The target is a bacterial DUF1937 domain-containing protein.

Target sequence: MISKKIYLASPYSAINPAIREARHLSVCRKAGELMRAGYIVFSPIAHSHPIAEVCELPKDWEFWKKYDKTFIDWCDELWILMLPGWKTSKGVSAEVELAMALGKFIKHIPRG

Starting minibinder sequence: SREEIKRMLAQLKRAEKNAEAMIRDYKAEIRLIETYMEKHPGENEEENEENLEEYYEELENAKIMLEDYREQIKELQ

Here is the predicted structure of the unmutated complex.
């Protein structure tokens, strides 16, 4: 059976780097859970956060949007991980807008 | 039926474990945020306090969920 391809959208940006780290840890935990359940998961934050930290790359949408757009096009569905701050996240909103324009099914999932 | 109750108990026990993990994780994340705020007093206080309030709210919600799952498990046993 072919595994479903998931783009796991979650909030990230904050002035406080501890909040960015907390959000990164949370999405990594959820991504791992989904991977164990048999999904093919791409989390833009799990991908971008460690690379940007190690290589001192920009953390903003303008730099990363081409990667996000590529993987949203790749996915079967976009799932929104409802971490603190998800409702007001500009990044999540932009990703949802693009997914809707591409006709992707959108699902909200709880942290736990 | 007995099989239905077993299925319900298995689901509730998984939910209980998930809620326990969620409480642990939120506590660790709150500690990260509070530690940063203690080391950087006065920096972005309003935003940090608003974010922290949301984390405490979610922690409290997880505690309520855990209590509810434990009550349901007790009722089925």
């Amino acid at each position: 059976m072919i595994s479903k391809k998931i783009y796991l959208a979650s909030p990230y940006s904050a002035i406080n780097p501890a909040i960015r780290e907390a959000r990164h840890l949370s999405v990594c935990r959820k991504a791992g859970e989904l991977m164990r359940a048999g999904y093919i998961v791409f989390s833009p934050i799990a991908h971008s956060h460690p690379i940007a930290e190690v290589c001192e790359l920009p953390k903003d949408w303008e730099f990363w949007k081409k990667y996000d757009k590529t993987f949203i096009d790749w996915c079967d569905e976009l799932w929104i991980l409802m971490l603190p701050g998800w409702k007001t996240s500009k990044g999540v909103s932009a990703e949802v807008e693009l997914a809707m324009a591409l006709g992707k099914f959108i699902k909200h999932i709880p942290r736990g | 039926s007995r099989e239905e109750i077993k299925r319900m108990l298995a689901q509730l026990k998984r939910a209980e474990k998930n809620a326990e993990a969620m409480i642990r994780d939120y506590k660790a994340e709150i500690r990260l945020i509070e530690t940063y705020m203690e080391k950087h007093p006065g920096e972005n206080e309003e935003e940090n306090e608003e974010n922290l309030e949301e984390y405490y709210e979610e922690l409290e919600n997880a505690k309520i969920m855990l209590e509810d799952y434990r009550e349901q498990i007790k009722e089925l046993q």

All structures and binding effects described here are computed predictions, not experimental measurements.

## Variant 1: D25S

After D25S, the predicted affinity for the target is lower. D25, on the binder's first helix, lies against target R29 and forms a salt bridge with it. Serine is shorter and uncharged, so losing that pairing is the likely cost, although the variant cannot be placed reliably on the target.

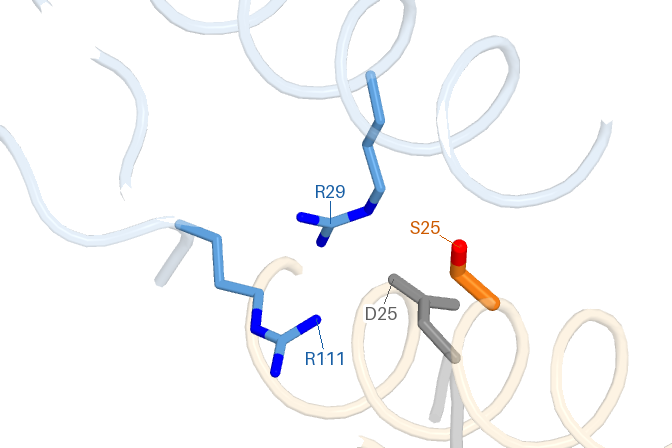
D25S near target R29 and R111, with the old side chain gray, the new one orange and target residues blue. Dashes in these pictures mark polar contacts in a single prediction; some don't hold up in repeat predictions, and the text doesn't count them.

## Variant 2: E29G

The E29G change is predicted to hurt binding badly. Binder E29 touches target A22, hydrogen-bonds to S26 and pairs with the target's R29 and R111. Glycine has no side chain to do this and also tends to destabilize helices, either of which could explain why no clear binding arrangement emerges.

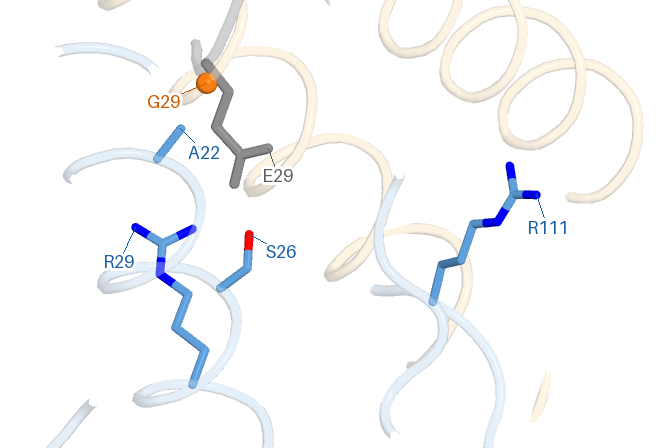
E29G with target A22, S26, R29 and R111.

## Variant 3: Y26F+Y36N+E47R

After Y26F+Y36N+E47R, the binder is expected to show a large loss in affinity relative to the starting design. Originally, binder Y26 rests against target P84 and R111, binder Y36 covers target N16, P17 and A18, and binder E47 hydrogen-bonds to the backbone of target I15. The variant has no dependable placement, and the loss cannot be assigned to any one substitution.

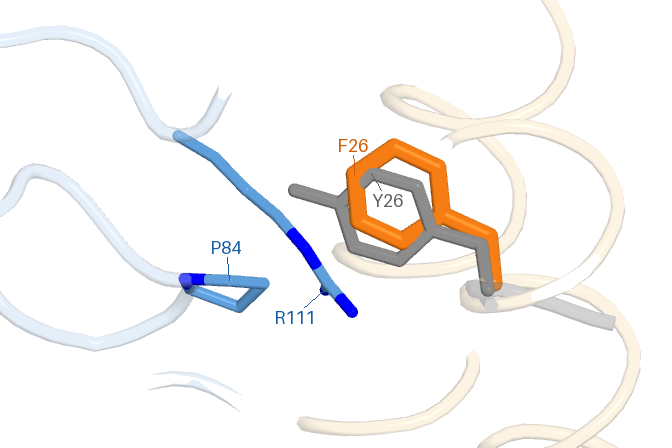
Y26F laid onto the earlier design's pose, beside target P84 and R111.

## Variant 4: A21Q+E29F+N44G

In the A21Q+E29F+N44G variant, the binder's modelled hold on the target is much stronger. Binder Q21 reaches target R29, where alanine made no lasting contact. Binder F29 gives up glutamate's polar interactions and lies against target A22 and L25, while G44, in the binder's loop, largely lets go of target I15. Target R111 now pairs with binder E54 and E58, and binder Y26 loses its contacts.

Plausibly, the aromatic ring suits the nonpolar patch while the second helix takes over the arginine, but the substitutions are not tested separately. This becomes the best design so far, and all three carry forward.

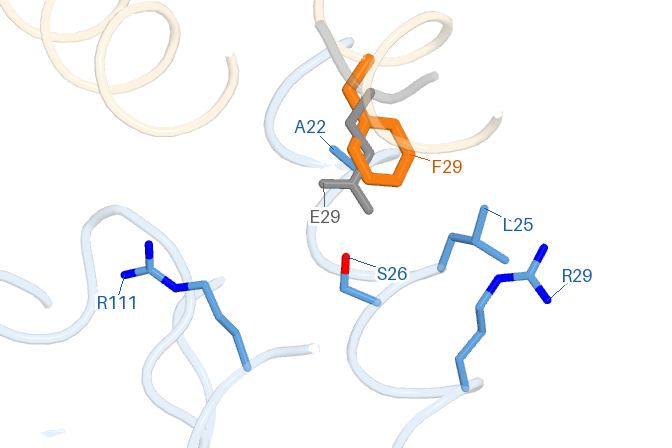
E29F with target A22, L25, S26, R29 and R111.

## Variant 5: Y55M

Compared with the best design so far, Y55M produces looser predicted binding. Methionine still meets target P84, as tyrosine did, but the binder shifts: its D25 switches from target R29 to R111, and its Q21 also leaves that first arginine. The tyrosine ring may help seat the binder in a way a flexible chain cannot.

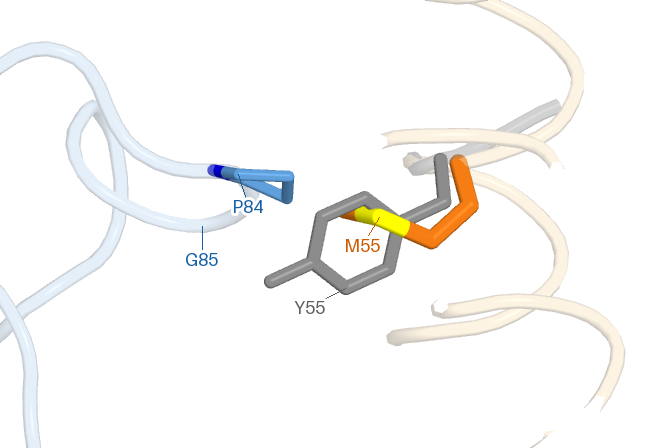
Y55M near target P84 and G85, with the old binder laid onto the new pose.

## Variant 6: Y55I

As far as predicted binding goes, Y55I is highly detrimental. With isoleucine in place of the ring against target P84, the binder's position becomes uncertain. Both nonpolar replacements lose ground, which suggests that this site needs tyrosine's shape as well as hydrophobicity. Aromatic rings often stack well on proline.

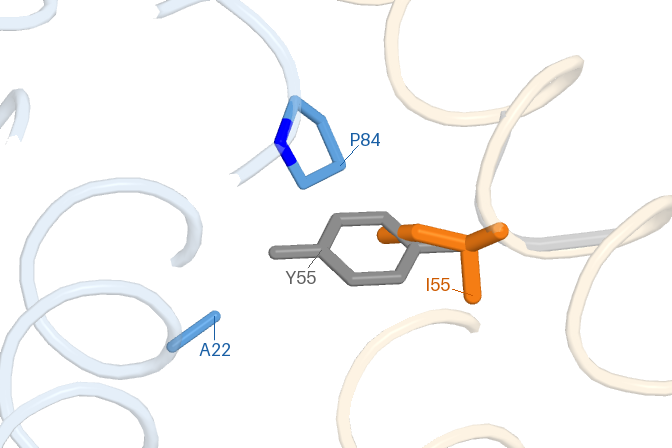
Y55I laid onto the earlier design's pose, beside target A22 and P84.

## Variant 7: N51V

After N51V, the computed affinity is higher. Both side chains contact target I19, but valine offers it a nonpolar surface in place of an amide, probably a better match. Binder E54 also gains a hydrogen bond to the backbone of target G85. N51V joins the best design so far.

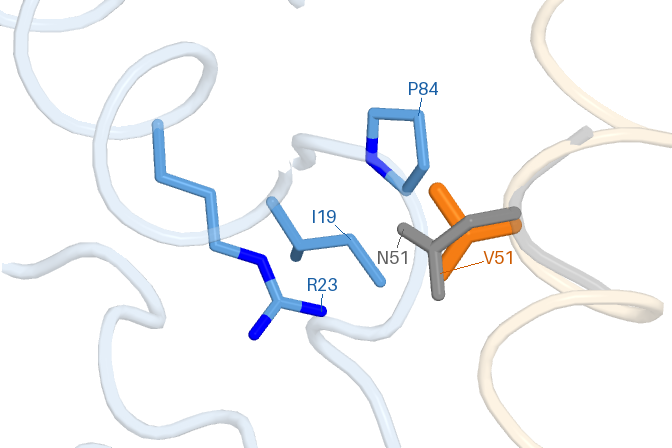
N51V with target I19, R23 and P84.

## Variant 8: V51Y

The V51Y change seems to hurt predicted binding greatly. Tyrosine keeps valine's contact with target I19, reaches the target's R23, P84 and G85, and hydrogen-bonds to R23. These added contacts do not explain the loss, though the ring may be too bulky for the site. Touching more of the target does not guarantee a better design.

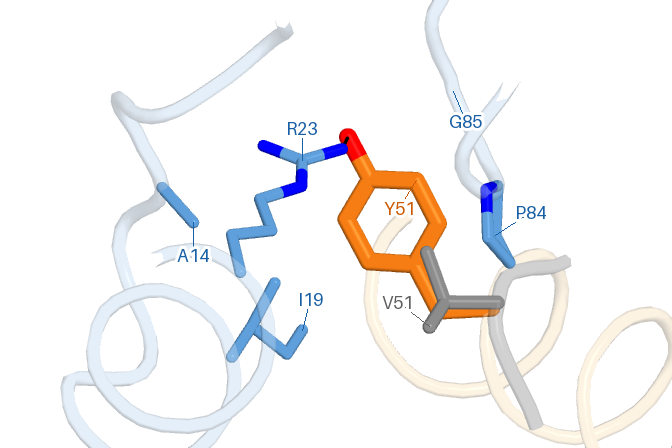
V51Y with target I19, R23, P84 and G85.

## Variant 9: I33Y

After I33Y, the binder is expected to lose much of its affinity relative to the best design so far. Binder I33 nestles against target A18 and I19, with a backbone hydrogen bond to target N16. Tyrosine retains only I19, and the binder sits differently, as though the larger side chain does not fit the original arrangement.

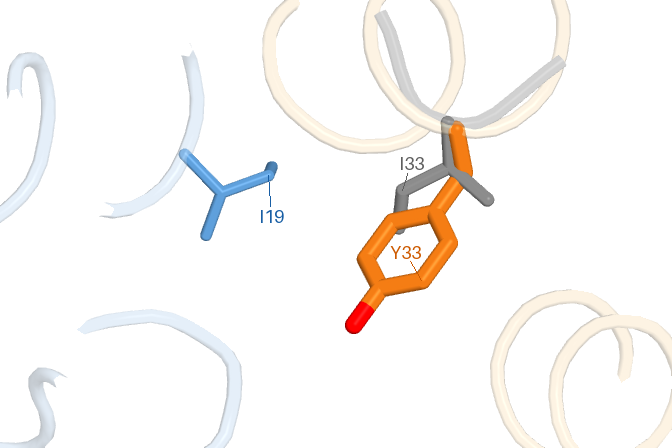
I33Y beside target I19, with the old binder laid onto the new pose.

## Variant 10: E47Y

In the E47Y variant, the binder's predicted hold is much weaker. In the best design so far, binder E47 touches target A14 and forms a salt bridge with target R23. Tyrosine can hydrogen-bond to that arginine but offers no countercharge, and binder N48 loses its contacts with target N16. Both losses may contribute.

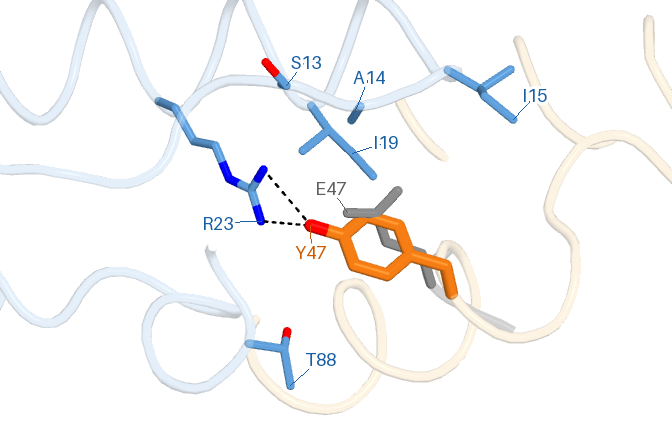
E47Y with target A14, I15, I19 and R23.

## Variant 11: L32K

Compared with the best design so far, L32K produces tighter modelled binding. Leucine only grazes target A18, whereas lysine forms a salt bridge with target E21. The gain probably comes from giving an underused position a charged partner. L32K carries forward.

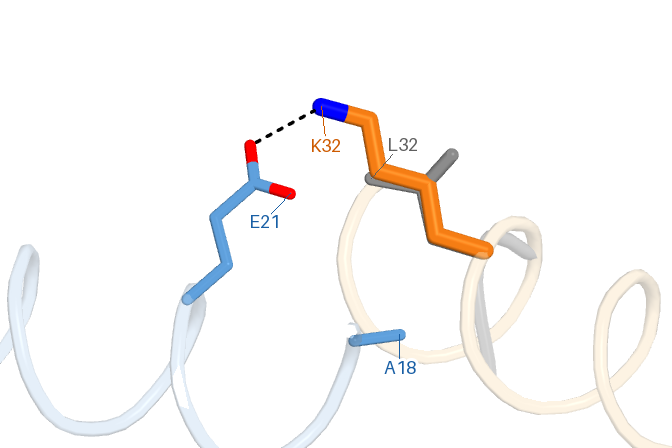
L32K with target A18 and E21.

## Variant 12: V51I+E58F+N61Q

For predicted binding, V51I+E58F+N61Q is roughly neutral. Binder I51 touches target P84 as well as I19, and binder F58 lies against target P84 and R111 but lacks glutamate's salt bridge. Binder Q61 and Y26 gain hydrogen bonds to target R111, while binder E47 and E54 lose their salt bridges. Gains and losses may cancel, and none of these substitutions is kept.

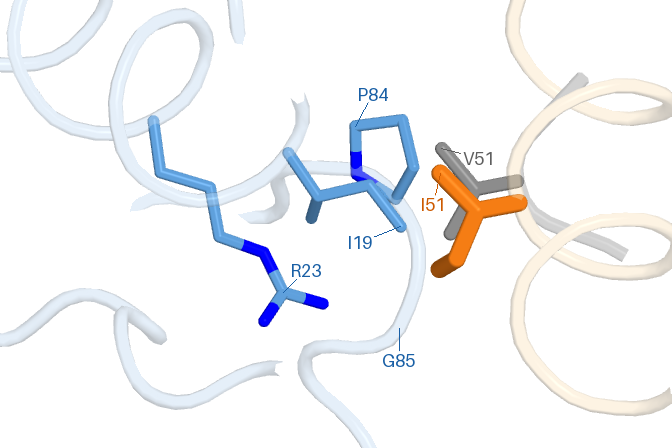
V51I with target I19, R23, P84 and G85.

## Variant 13: M22D+E43Q+E54Q

After M22D+E43Q+E54Q, the predicted affinity is about the same. Binder D22 keeps little of methionine's contact with target G112, and binder position 43 only brushes target I15 either way. Binder Q54 stays against target P84, trading the salt bridge with target R111 for a hydrogen bond to the backbone of target G85. These positions appear tolerant, at least in combination, and the best design so far is unchanged.

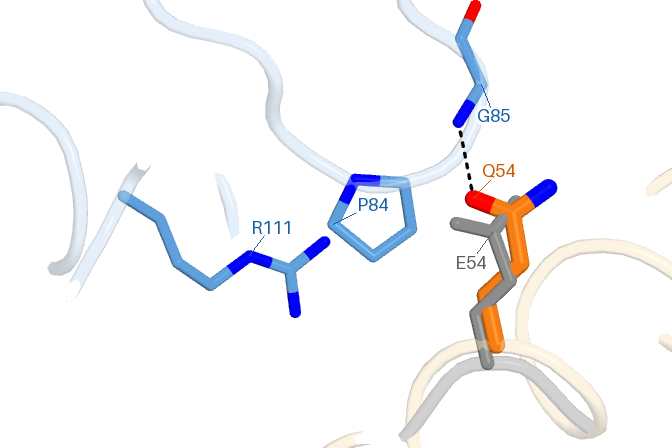
E54Q with target P84, G85 and R111.

## Variant 14: F29E+I33V+G44N

The F29E+I33V+G44N change is predicted to hurt binding severely. Two of its substitutions restore starting residues: binder E29 pairs with target R111 but leaves target L25, and binder N44 returns to target I15. Binder V33 still meets target A18 and I19, without the backbone hydrogen bond to N16, and binder E47 loses its salt bridge to target R23. The result fits a preference for phenylalanine at binder position 29 but does not isolate it.

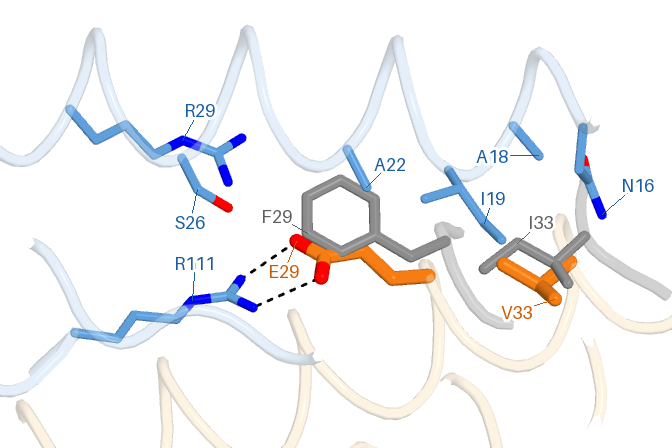
I33V and F29E with target N16, A18, I19, A22 and R111.

## Variant 15: K32H+E43Q+E47K

After K32H+E43Q+E47K, the binder is expected to show a large loss in affinity relative to the best design so far. Binder H32 loses the salt bridge to target E21 and merely skims A18, while binder position 43 remains marginal. Binder K47 has no lasting target contact, perhaps because target R23, glutamate's former partner, repels it. Losing the charge pairs is a likely cause, though their shares are unknown.

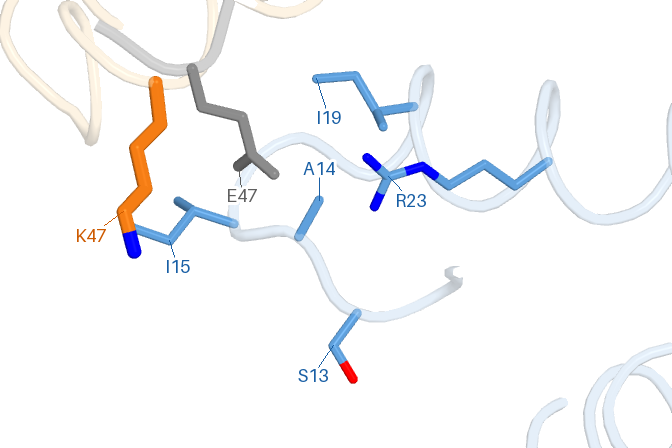
E47K with target A14, I15, I19 and R23.

## Variant 16: F29D+K32M+V51I

In the F29D+K32M+V51I variant, the binder's computed hold is weaker. Binder D29 pairs with target R111 but gives up target L25. Binder M32 spreads over target A18, E21 and A22 without lysine's salt bridge, and binder I51 adds target P84. Binder E47 again loses its pairing with target R23. The new contacts apparently do not repay these losses, and no single substitution can be blamed.

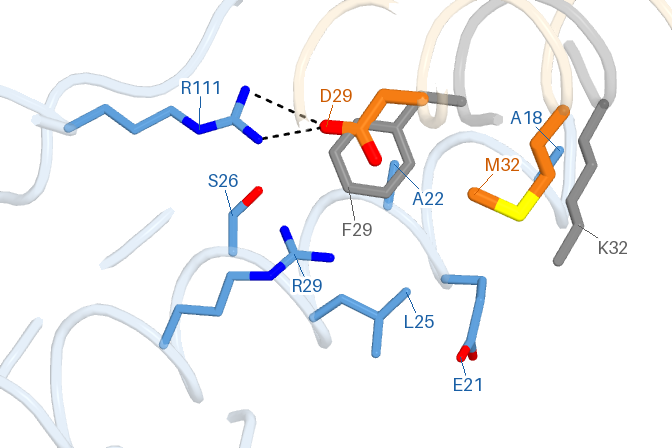
F29D and K32M with target A18, E21, A22, L25 and R111.

## The final design

The best design overall is variant 11, which carries A21Q+E29F+L32K+N44G+N51V and is predicted to bind far better than the start, with a confidently modelled interface.

Final sequence: SREEIKRMLAQLKRAEKNAEQMIRDYKAFIRKIETYMEKHPGEGEEENEEVLEEYYEELENAKIMLEDYREQIKELQ

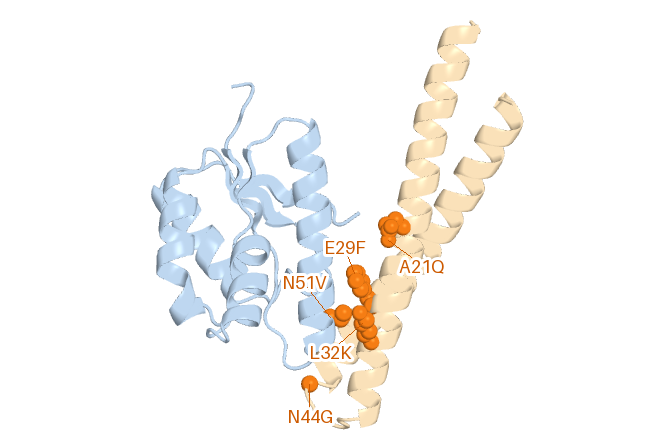
The final complex, with the target pale blue, the binder pale orange and side chains that differ from the start as orange spheres.

## What the target wants

The predictions favor well-fitted nonpolar contacts supported by complementary charges. On the binder, that means a compact branched side chain at position 33 against target A18 and I19, another at 51 against I19, and tyrosine at 55 against target P84. Phenylalanine at binder position 29, over target A22 and L25, also appears favored, though it is only tested alongside other substitutions.

Around these, the predictions favor acidic binder residues at 25 and 47 for target R29 and R23 respectively, and lysine at 32 for target E21. Binder E54 and E58 pair with target R111 but seem more replaceable, and binder Y36 and N48 meet target N16.

The changes to avoid are bulky rings at binder positions 33 and 51, removing the ring at 55, glycine at 29, and dropping or reversing the charges at 25 and 47, and probably at 32.